# Side-chain swaps in a nanobody against a Salinisphaera DUF2188 protein

## The starting design

The starting design is a 125-residue nanobody (VHH) for which modelling finds no reliable placement on its target, a DUF2188 domain-containing protein from Salinisphaera.

Target sequence, possibly one domain of the protein: MSPAEFPEPEVAFWVHETHRLASGGSLTTFAAGPFDQPEEAKQARQQLHAAEPGRNLHCAEHRIYE

Starting nanobody: QVQLVESGGGSVQAGGSLRLSCAASGQRRGIHIMGWFRQAPGKEREGVAALIPIFGQPYYADSVKGRFTVSLDNAKNTVYLQMNSLKPEDTALYYCAAGRRFVGYNFDVGNYNYWGQGTQVTVSA

This is the structural model for those sequences.
Amino acid sequence: MSPAEFPEPEVAFWVHETHRLASGGSLTTFAAGPFDQPEEAKQARQQLHAAEPGRNLHCAEHRIYE
Amino acid sequence: QVQLVESGGGSVQAGGSLRLSCAASGQRRGIHIMGWFRQAPGKEREGVAALIPIFGQPYYADSVKGRFTVSLDNAKNTVYLQMNSLKPEDTALYYCAAGRRFVGYNFDVGNYNYWGQGTQVTVSA
Repeated sequence: MSPAEFPEPEVAFWVHETHRLASGGSLTTFAAGPFDQPEEAKQARQQLHAAEPGRNLHCAEHRIYE
Repeated sequence: QVQLVESGGGSVQAGGSLRLSCAASGQRRGIHIMGWFRQAPGKEREGVAALIPIFGQPYYADSVKGRFTVSLDNAKNTVYLQMNSLKPEDTALYYCAAGRRFVGYNFDVGNYNYWGQGTQVTVSA
């Protein structure tokens, strides 16, 4: 019996947005993605920030399955 | 390269329920957002519900929160929209949509590359 083989996670780059909650915690949602290169995510973050400077945006690496 | 076919539309009385299905076929590799939109006559198409398949995170328009549930069956390549407590203002042509990438808000139609032909939902008072 062959060993079980788990698929390798693919990695992509996303722009996240952090929202402050009235309760004092925070919530993170996705604002753009996925991108194959980190530079693409950085460009998208810059465009979103330019359009709405008050958004709390960060680039991050995430695993994806296809 | 992706085809989307909606089904499950019909007529119901207010307070009733319907479940819409969206069967996806063709090259689904790289689809990263799926959503439901609706359009009533004389109105602009509006977002209803969406999800990011790899994270399972759903999003809803305020007008449907608590009444509608979006879900995905990966084995069947099918997205569902469970619609409960239907109101006459929910009457519209409902579209399934899919996108390879999104920027900004998940109900921006520009984020969606593929669209179905729509299924009619009619809710009578």

All structures and effects described here come from computation, and none has been measured in an experiment. Residues are numbered sequentially along each chain, without an antibody numbering scheme. Every swap is in the nanobody, and each mutant is built on the running best and compared with it.

## Positions across the three CDRs

F102I replaces an aromatic ring in CDR3 with a branched aliphatic side chain. With the complex unsettled, Phe102 has no assignable partners. The swap is predicted to weaken binding. The mutant also lacks a reliable placement, so contacts cannot explain the result.

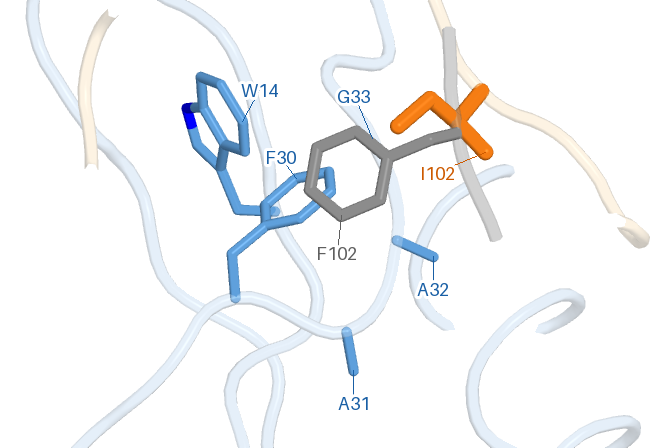
F102I is shown near target Trp14 and Phe30 to Gly33, with the old side chain gray, the new one orange and target residues blue. Here and below, any dashes link polar atoms that lie close in one sampled model; a bond that most other predictions lack is treated as absent in the text.

G30W+I52L+R101F changes one residue in each CDR, none with established contacts. The modelled interface deteriorates. Two added aromatic rings do not settle the nanobody on the target, and the effects of the three swaps cannot be separated.

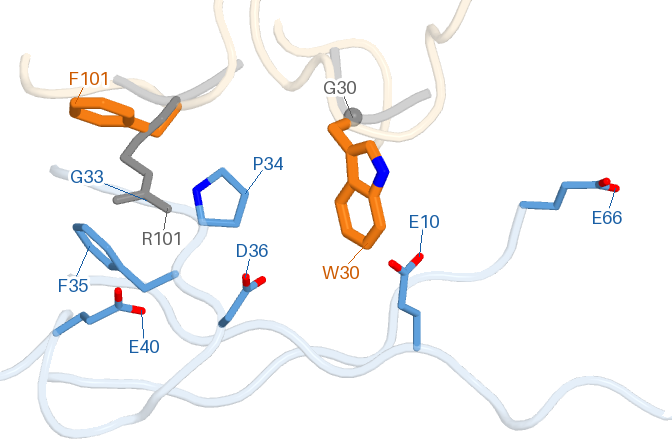
R101F and G30W are shown with target residues including Gly33 to Asp36, Glu40 and Glu66.

I52A trims CDR2 residue Ile52, whose partners are likewise unknown, to a methyl group. Predicted binding weakens. The position of the nanobody stays uncertain, and a loss of useful hydrophobic surface is only a guess at the cause.

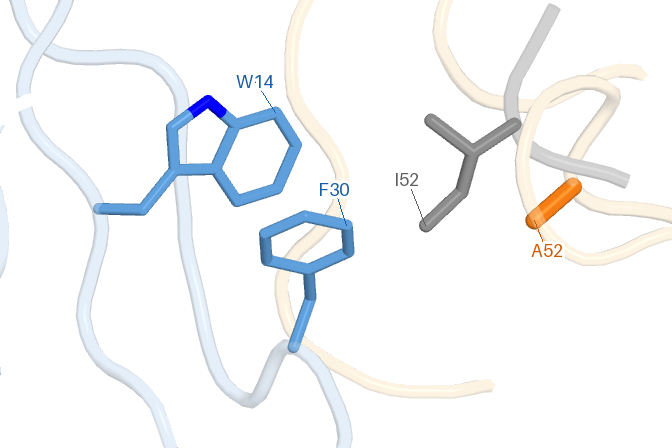
I52A is shown beside target Trp14 and Phe30.

V103L+G104M enlarges two neighbouring CDR3 residues that have no defined contacts in the starting design. The modelled interface deteriorates here too. No dependable complex emerges to show why, and the starting design remains the running best.

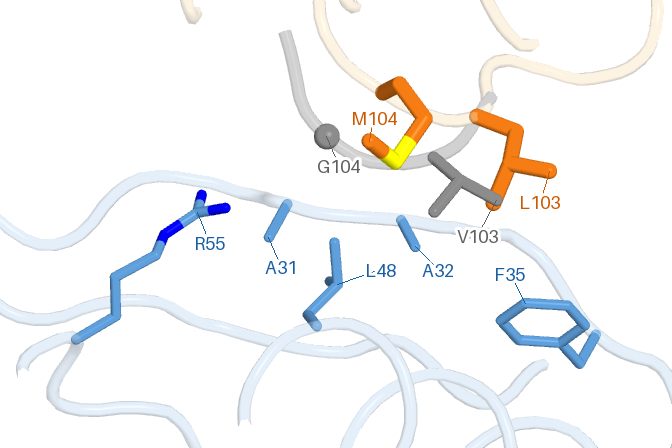
V103L and G104M are shown with target Ala31, Ala32, Phe35, Leu48 and Arg55.

G30Y+F55Q+Y59L puts a ring into CDR1 and removes two from CDR2, again at positions without known partners. This combination is predicted to strengthen binding and becomes the running best. The nanobody now adopts a defined position, with Gln55 lying against target Thr29 and Phe30 and hydrogen-bonding to the Phe30 backbone. Neither Tyr30 nor Leu59 touches the target consistently. A glutamine amide can pair with exposed strand backbone as phenylalanine cannot, which makes F55Q a plausible contributor, although it is not tested alone.

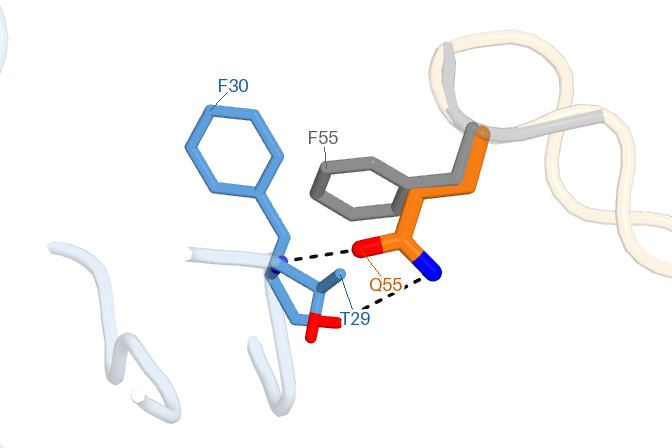
F55Q is shown with target Thr29 and Phe30, the earlier nanobody being superimposed on the new pose.

## CDR3 and the target surface around Gly33

R101N shortens CDR3 residue Arg101, which rests on target Phe35 and forms a salt bridge with target Glu40. The modelled interface improves, and the swap is kept. Asn101 gives up the salt bridge but contacts target Gly33, Pro34 and Phe35, while nanobody Phe102 gains contact with Gly33. A compact, neutral side chain probably lets CDR3 fit more closely against this target loop, outweighing an exposed ion pair.

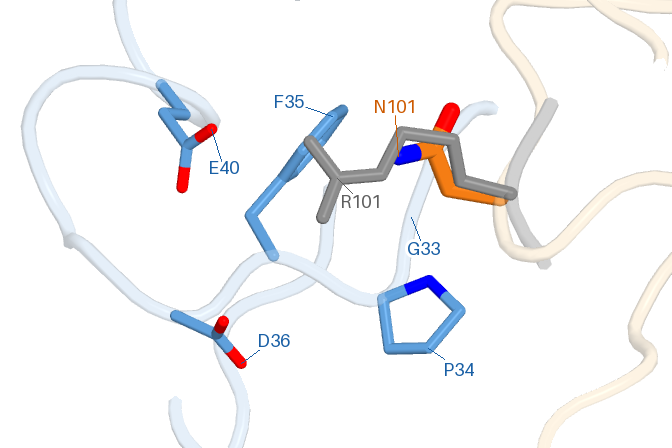
R101N is shown with target Gly33, Pro34, Phe35, Asp36 and Glu40.

F102L alters the next residue along. Phe102 lies against target Trp14, Phe30, Ala31, Ala32 and Gly33, and shares a main-chain hydrogen bond with Gly33. The swap is predicted to weaken binding sharply, and the complex loses its defined arrangement. Leucine is hydrophobic too, but presumably cannot cover this patch as a broad, flat ring does. That reading also fits the earlier result with isoleucine.

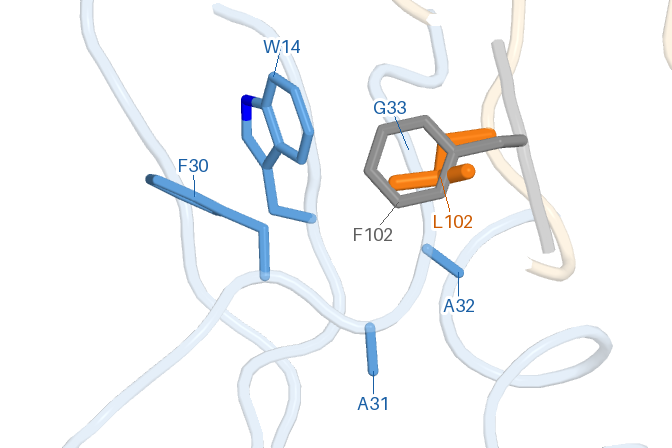
The F102L mutant is superimposed on the earlier pose, with target Trp14 and Phe30 to Gly33 drawn.

V109E introduces a negative charge at CDR3 residue Val109, which has no persistent contact with the target. The modelled interface improves, making this mutant the running best. Glu109 also stays clear of the target, and the nanobody loses the contacts of Asn101 with target Phe35, Phe102 with Gly33, and Val103 with Ala32. These changes do not explain the gain, which may arise indirectly through the conformation of the loop.

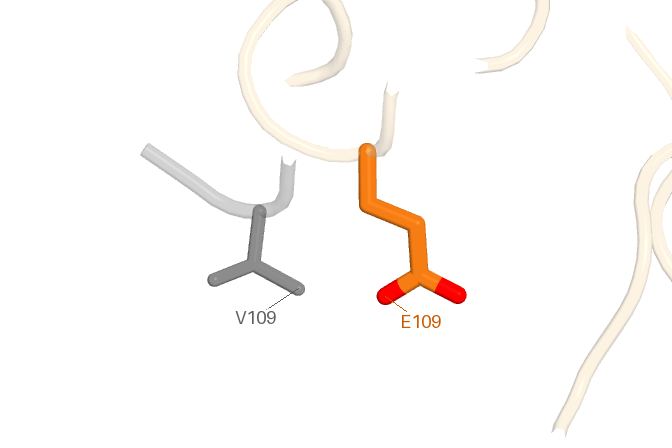
V109E is shown with no target residue near enough to draw.

Y30F+I54T+F102L spans all three CDRs. Nanobody Tyr30 makes no steady contact, and Ile54 touches target Trp14 and Phe30. Phe102 covers those same residues plus Ala31 and Ala32, and retains its main-chain bond to Gly33. The modelled interface deteriorates severely, leaving no reliable placement. F102L had a similar effect alone and could account for this, so little is learned about the other two swaps.

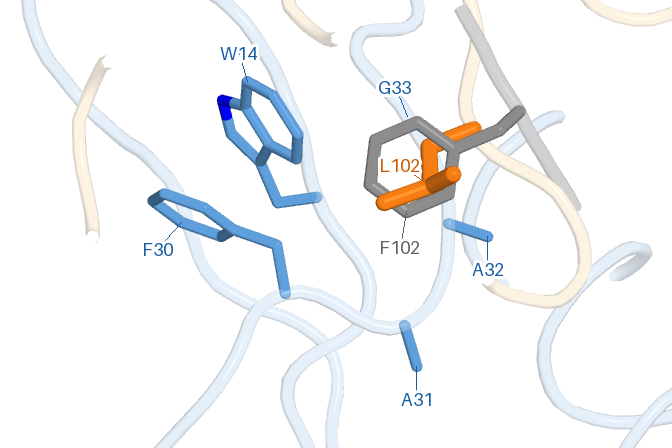
F102L from the triple mutant is shown with target Trp14 and Phe30 to Gly33.

Q57E+N101G+F102Y combines a CDR2 swap with two in CDR3. Gln57 has no steady partner in this model, Asn101 touches target Gly33 and Pro34, and Phe102 sits on the patch just described. A large weakening of binding is predicted, and the nanobody's position becomes uncertain. Glycine may loosen the loop, or the tyrosine hydroxyl may fit poorly on the nonpolar surface, but no single swap can be held responsible.

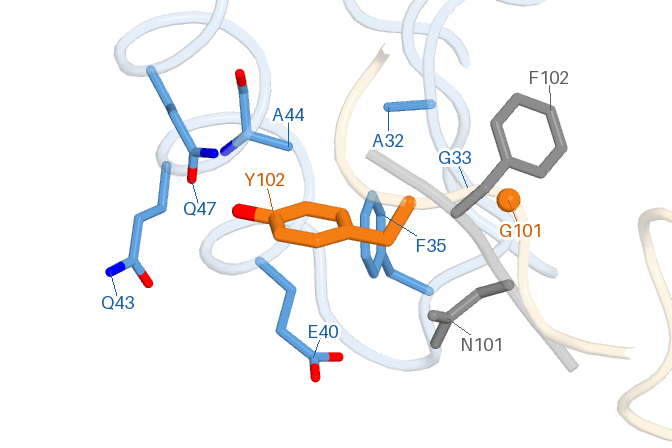
F102Y and N101G are superimposed on the earlier pose, with target residues including Ala32, Gly33, Phe35 and Glu40.

## CDR1, CDR2 and the periphery of the site

Y30S+I54E makes two positions more polar. Nanobody Tyr30 lacks a regular partner, whereas Ile54 leans on target Trp14 and Phe30. The pair is predicted to strengthen binding and is carried forward. Ser30 stays off the target, and Glu54 keeps both aromatic partners, perhaps using its methylene groups while its carboxylate faces solvent. Elsewhere, nanobody Phe102 regains target Gly33 and nanobody His32 loses target Trp14. How the two swaps share the benefit is unresolved.

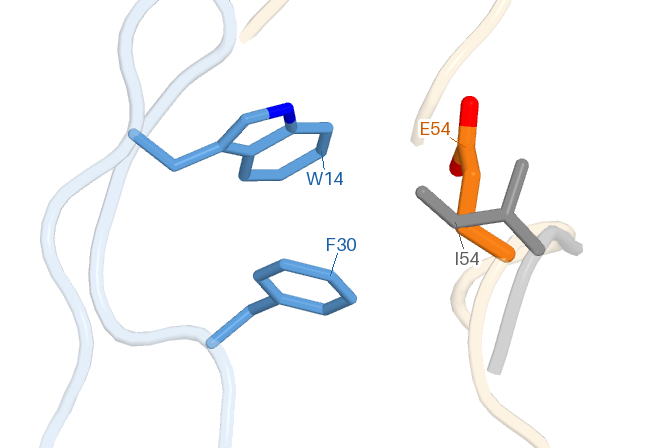
I54E is shown against target Trp14 and Phe30.

I33L+N106P changes Ile33 in CDR1 and Asn106 in CDR3, neither of which consistently reaches the target. The modelled interface deteriorates. The new residues make no steady contact either, yet their surroundings shift. Nanobody Val103 gains target Ala32, but Ile52 leaves target Phe30, Phe102 leaves Gly33, and Gln55 loses a hydrogen bond to the target Thr28 backbone. Altered packing within the nanobody or the rigidity of proline may distort the binding loops.

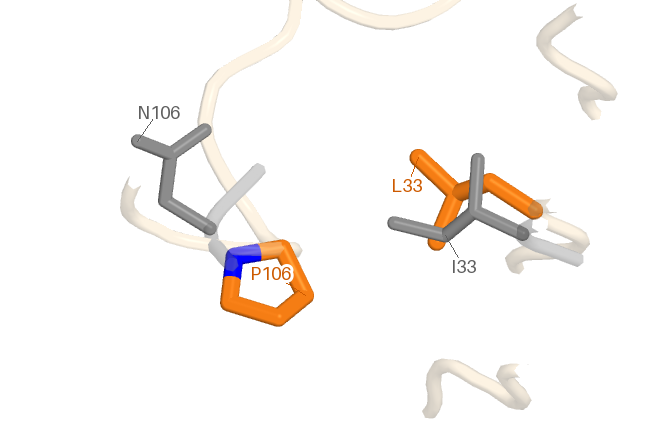
I33L and N106P are shown, with the target too distant to be drawn.

D108S removes a charge from CDR3 at Asp108, another residue without a lasting target contact. Predicted binding is essentially unchanged, and the running best stays as it is. Ser108 remains outside the interface. Nanobody Arg29 gains a salt bridge with target Glu66 while Gln55 loses its bond to the Thr28 backbone, changes that may offset each other or simply matter little.

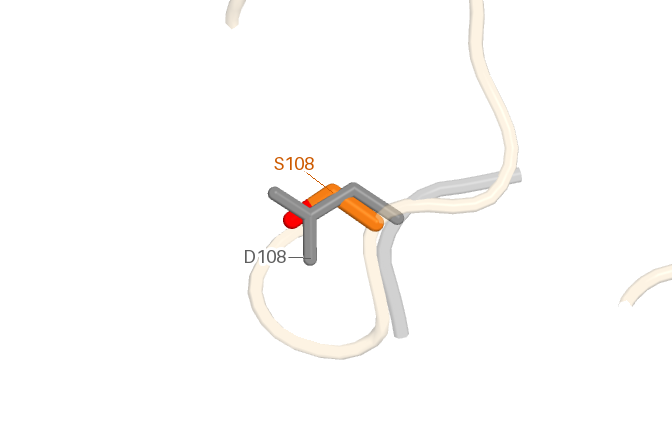
D108S is shown without target residues, as none lies close by.

P58T replaces CDR2 residue Pro58, which does not hold any contact with the target. The swap is predicted to weaken binding. Thr58 finds no steady partner, but the hydrogen bond to the target Phe30 backbone passes from nanobody Gln55 to Gln57. Proline restricts the main chain, so it probably helps hold CDR2 in a shape that presents Gln55 to the strand.

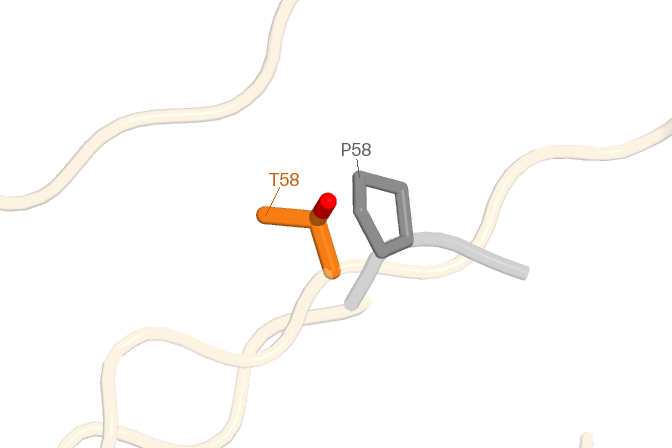
P58T is shown with no target residue within drawing range.

## CDR3 beside the target helix

P58T+V103I pairs the same swap at the non-contacting Pro58 with a slightly larger residue at Val103, which touches Ala44 and Leu48 in the target helix. The modelled interface deteriorates. Ile103 keeps those partners and adds target Ala32 and Phe35, and nanobody His32 regains target Trp14. However, the bond to the Phe30 backbone again moves from Gln55 to Gln57. The extra packing does not rescue P58T, and the effect of V103I alone remains unknown.

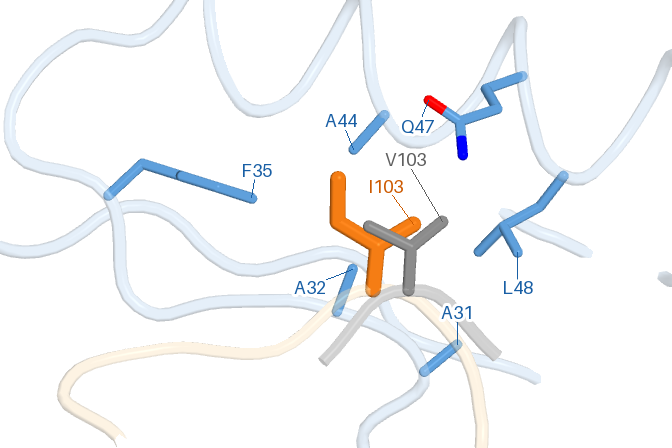
V103I is shown among target Ala31, Ala32, Phe35, Ala44, Gln47 and Leu48.

N101D+V103F changes the residues on either side of Phe102. Asn101 contacts target Gly33, Pro34 and Phe35, and Val103 contacts Ala44 and Leu48. The mutant is predicted to weaken binding greatly and has no dependable placement. Aspartate could be repelled by the nearby target Asp36 and Glu40, and phenylalanine could be too bulky beside the helix. Either or both may be at fault.

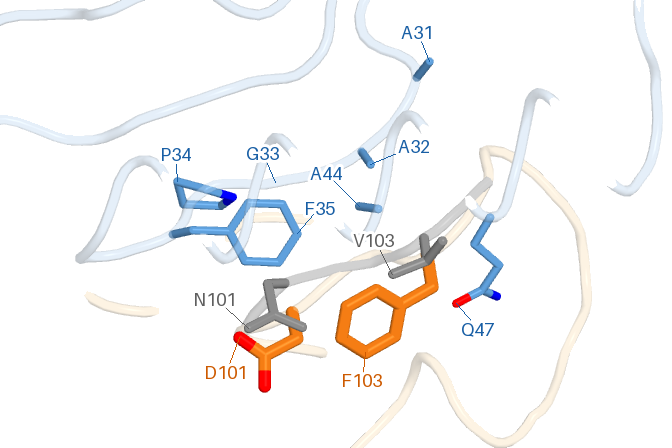
V103F and N101D are superimposed on the earlier pose, with target residues including Ala31 to Phe35, Ala44 and Gln47.

## The assembled interface

The overall best design carries G30S+I54E+F55Q+Y59L+R101N+V109E relative to the start. Its modelled interface is greatly improved, although confidence in the complex is only moderate.

Its sequence is: QVQLVESGGGSVQAGGSLRLSCAASGQRRSIHIMGWFRQAPGKEREGVAALIPEQGQPLYADSVKGRFTVSLDNAKNTVYLQMNSLKPEDTALYYCAAGRNFVGYNFDEGNYNYWGQGTQVTVSA

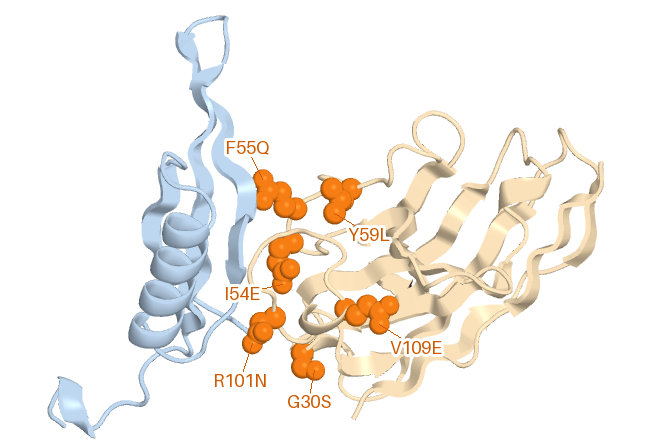
The whole complex is shown with the target pale blue, the nanobody pale orange and side chains that differ from the start as orange spheres.

## What the target wants from a binder

The predictions favor a binder that covers the patch formed by target Trp14 and Phe30 to Gly33 while hydrogen-bonding to exposed backbone. In CDR3, phenylalanine at 102 is the best-supported requirement, and both it and Gly104 make main-chain bonds, to target Gly33 and Ala31 respectively. Compact, neutral Asn101 suits the target loop from Gly33 to Phe35, and small, hydrophobic Val103 meets the helix at Ala44 and Leu48. From CDR1, His32 rests on target Pro34.

In CDR2, the models favor hydrophobic Ile52 against target Phe30, accept glutamate at 54 beside Trp14 and Phe30, and use the amide of Gln55 to bond to the Thr28 and Phe30 backbone. Gln57 lies against target Thr29, and Pro58 appears to support the loop.

The predictions argue against aliphatic replacements for Phe102, trimming Ile52 to alanine and removing Pro58. They also disfavor glycine or aspartate at 101, tyrosine at 102, larger residues at 103 and 104, and I33L+N106P, though only on evidence from combined swaps. An added contact or salt bridge does not by itself improve the modelled interface, and residues that stay off the target can still change it.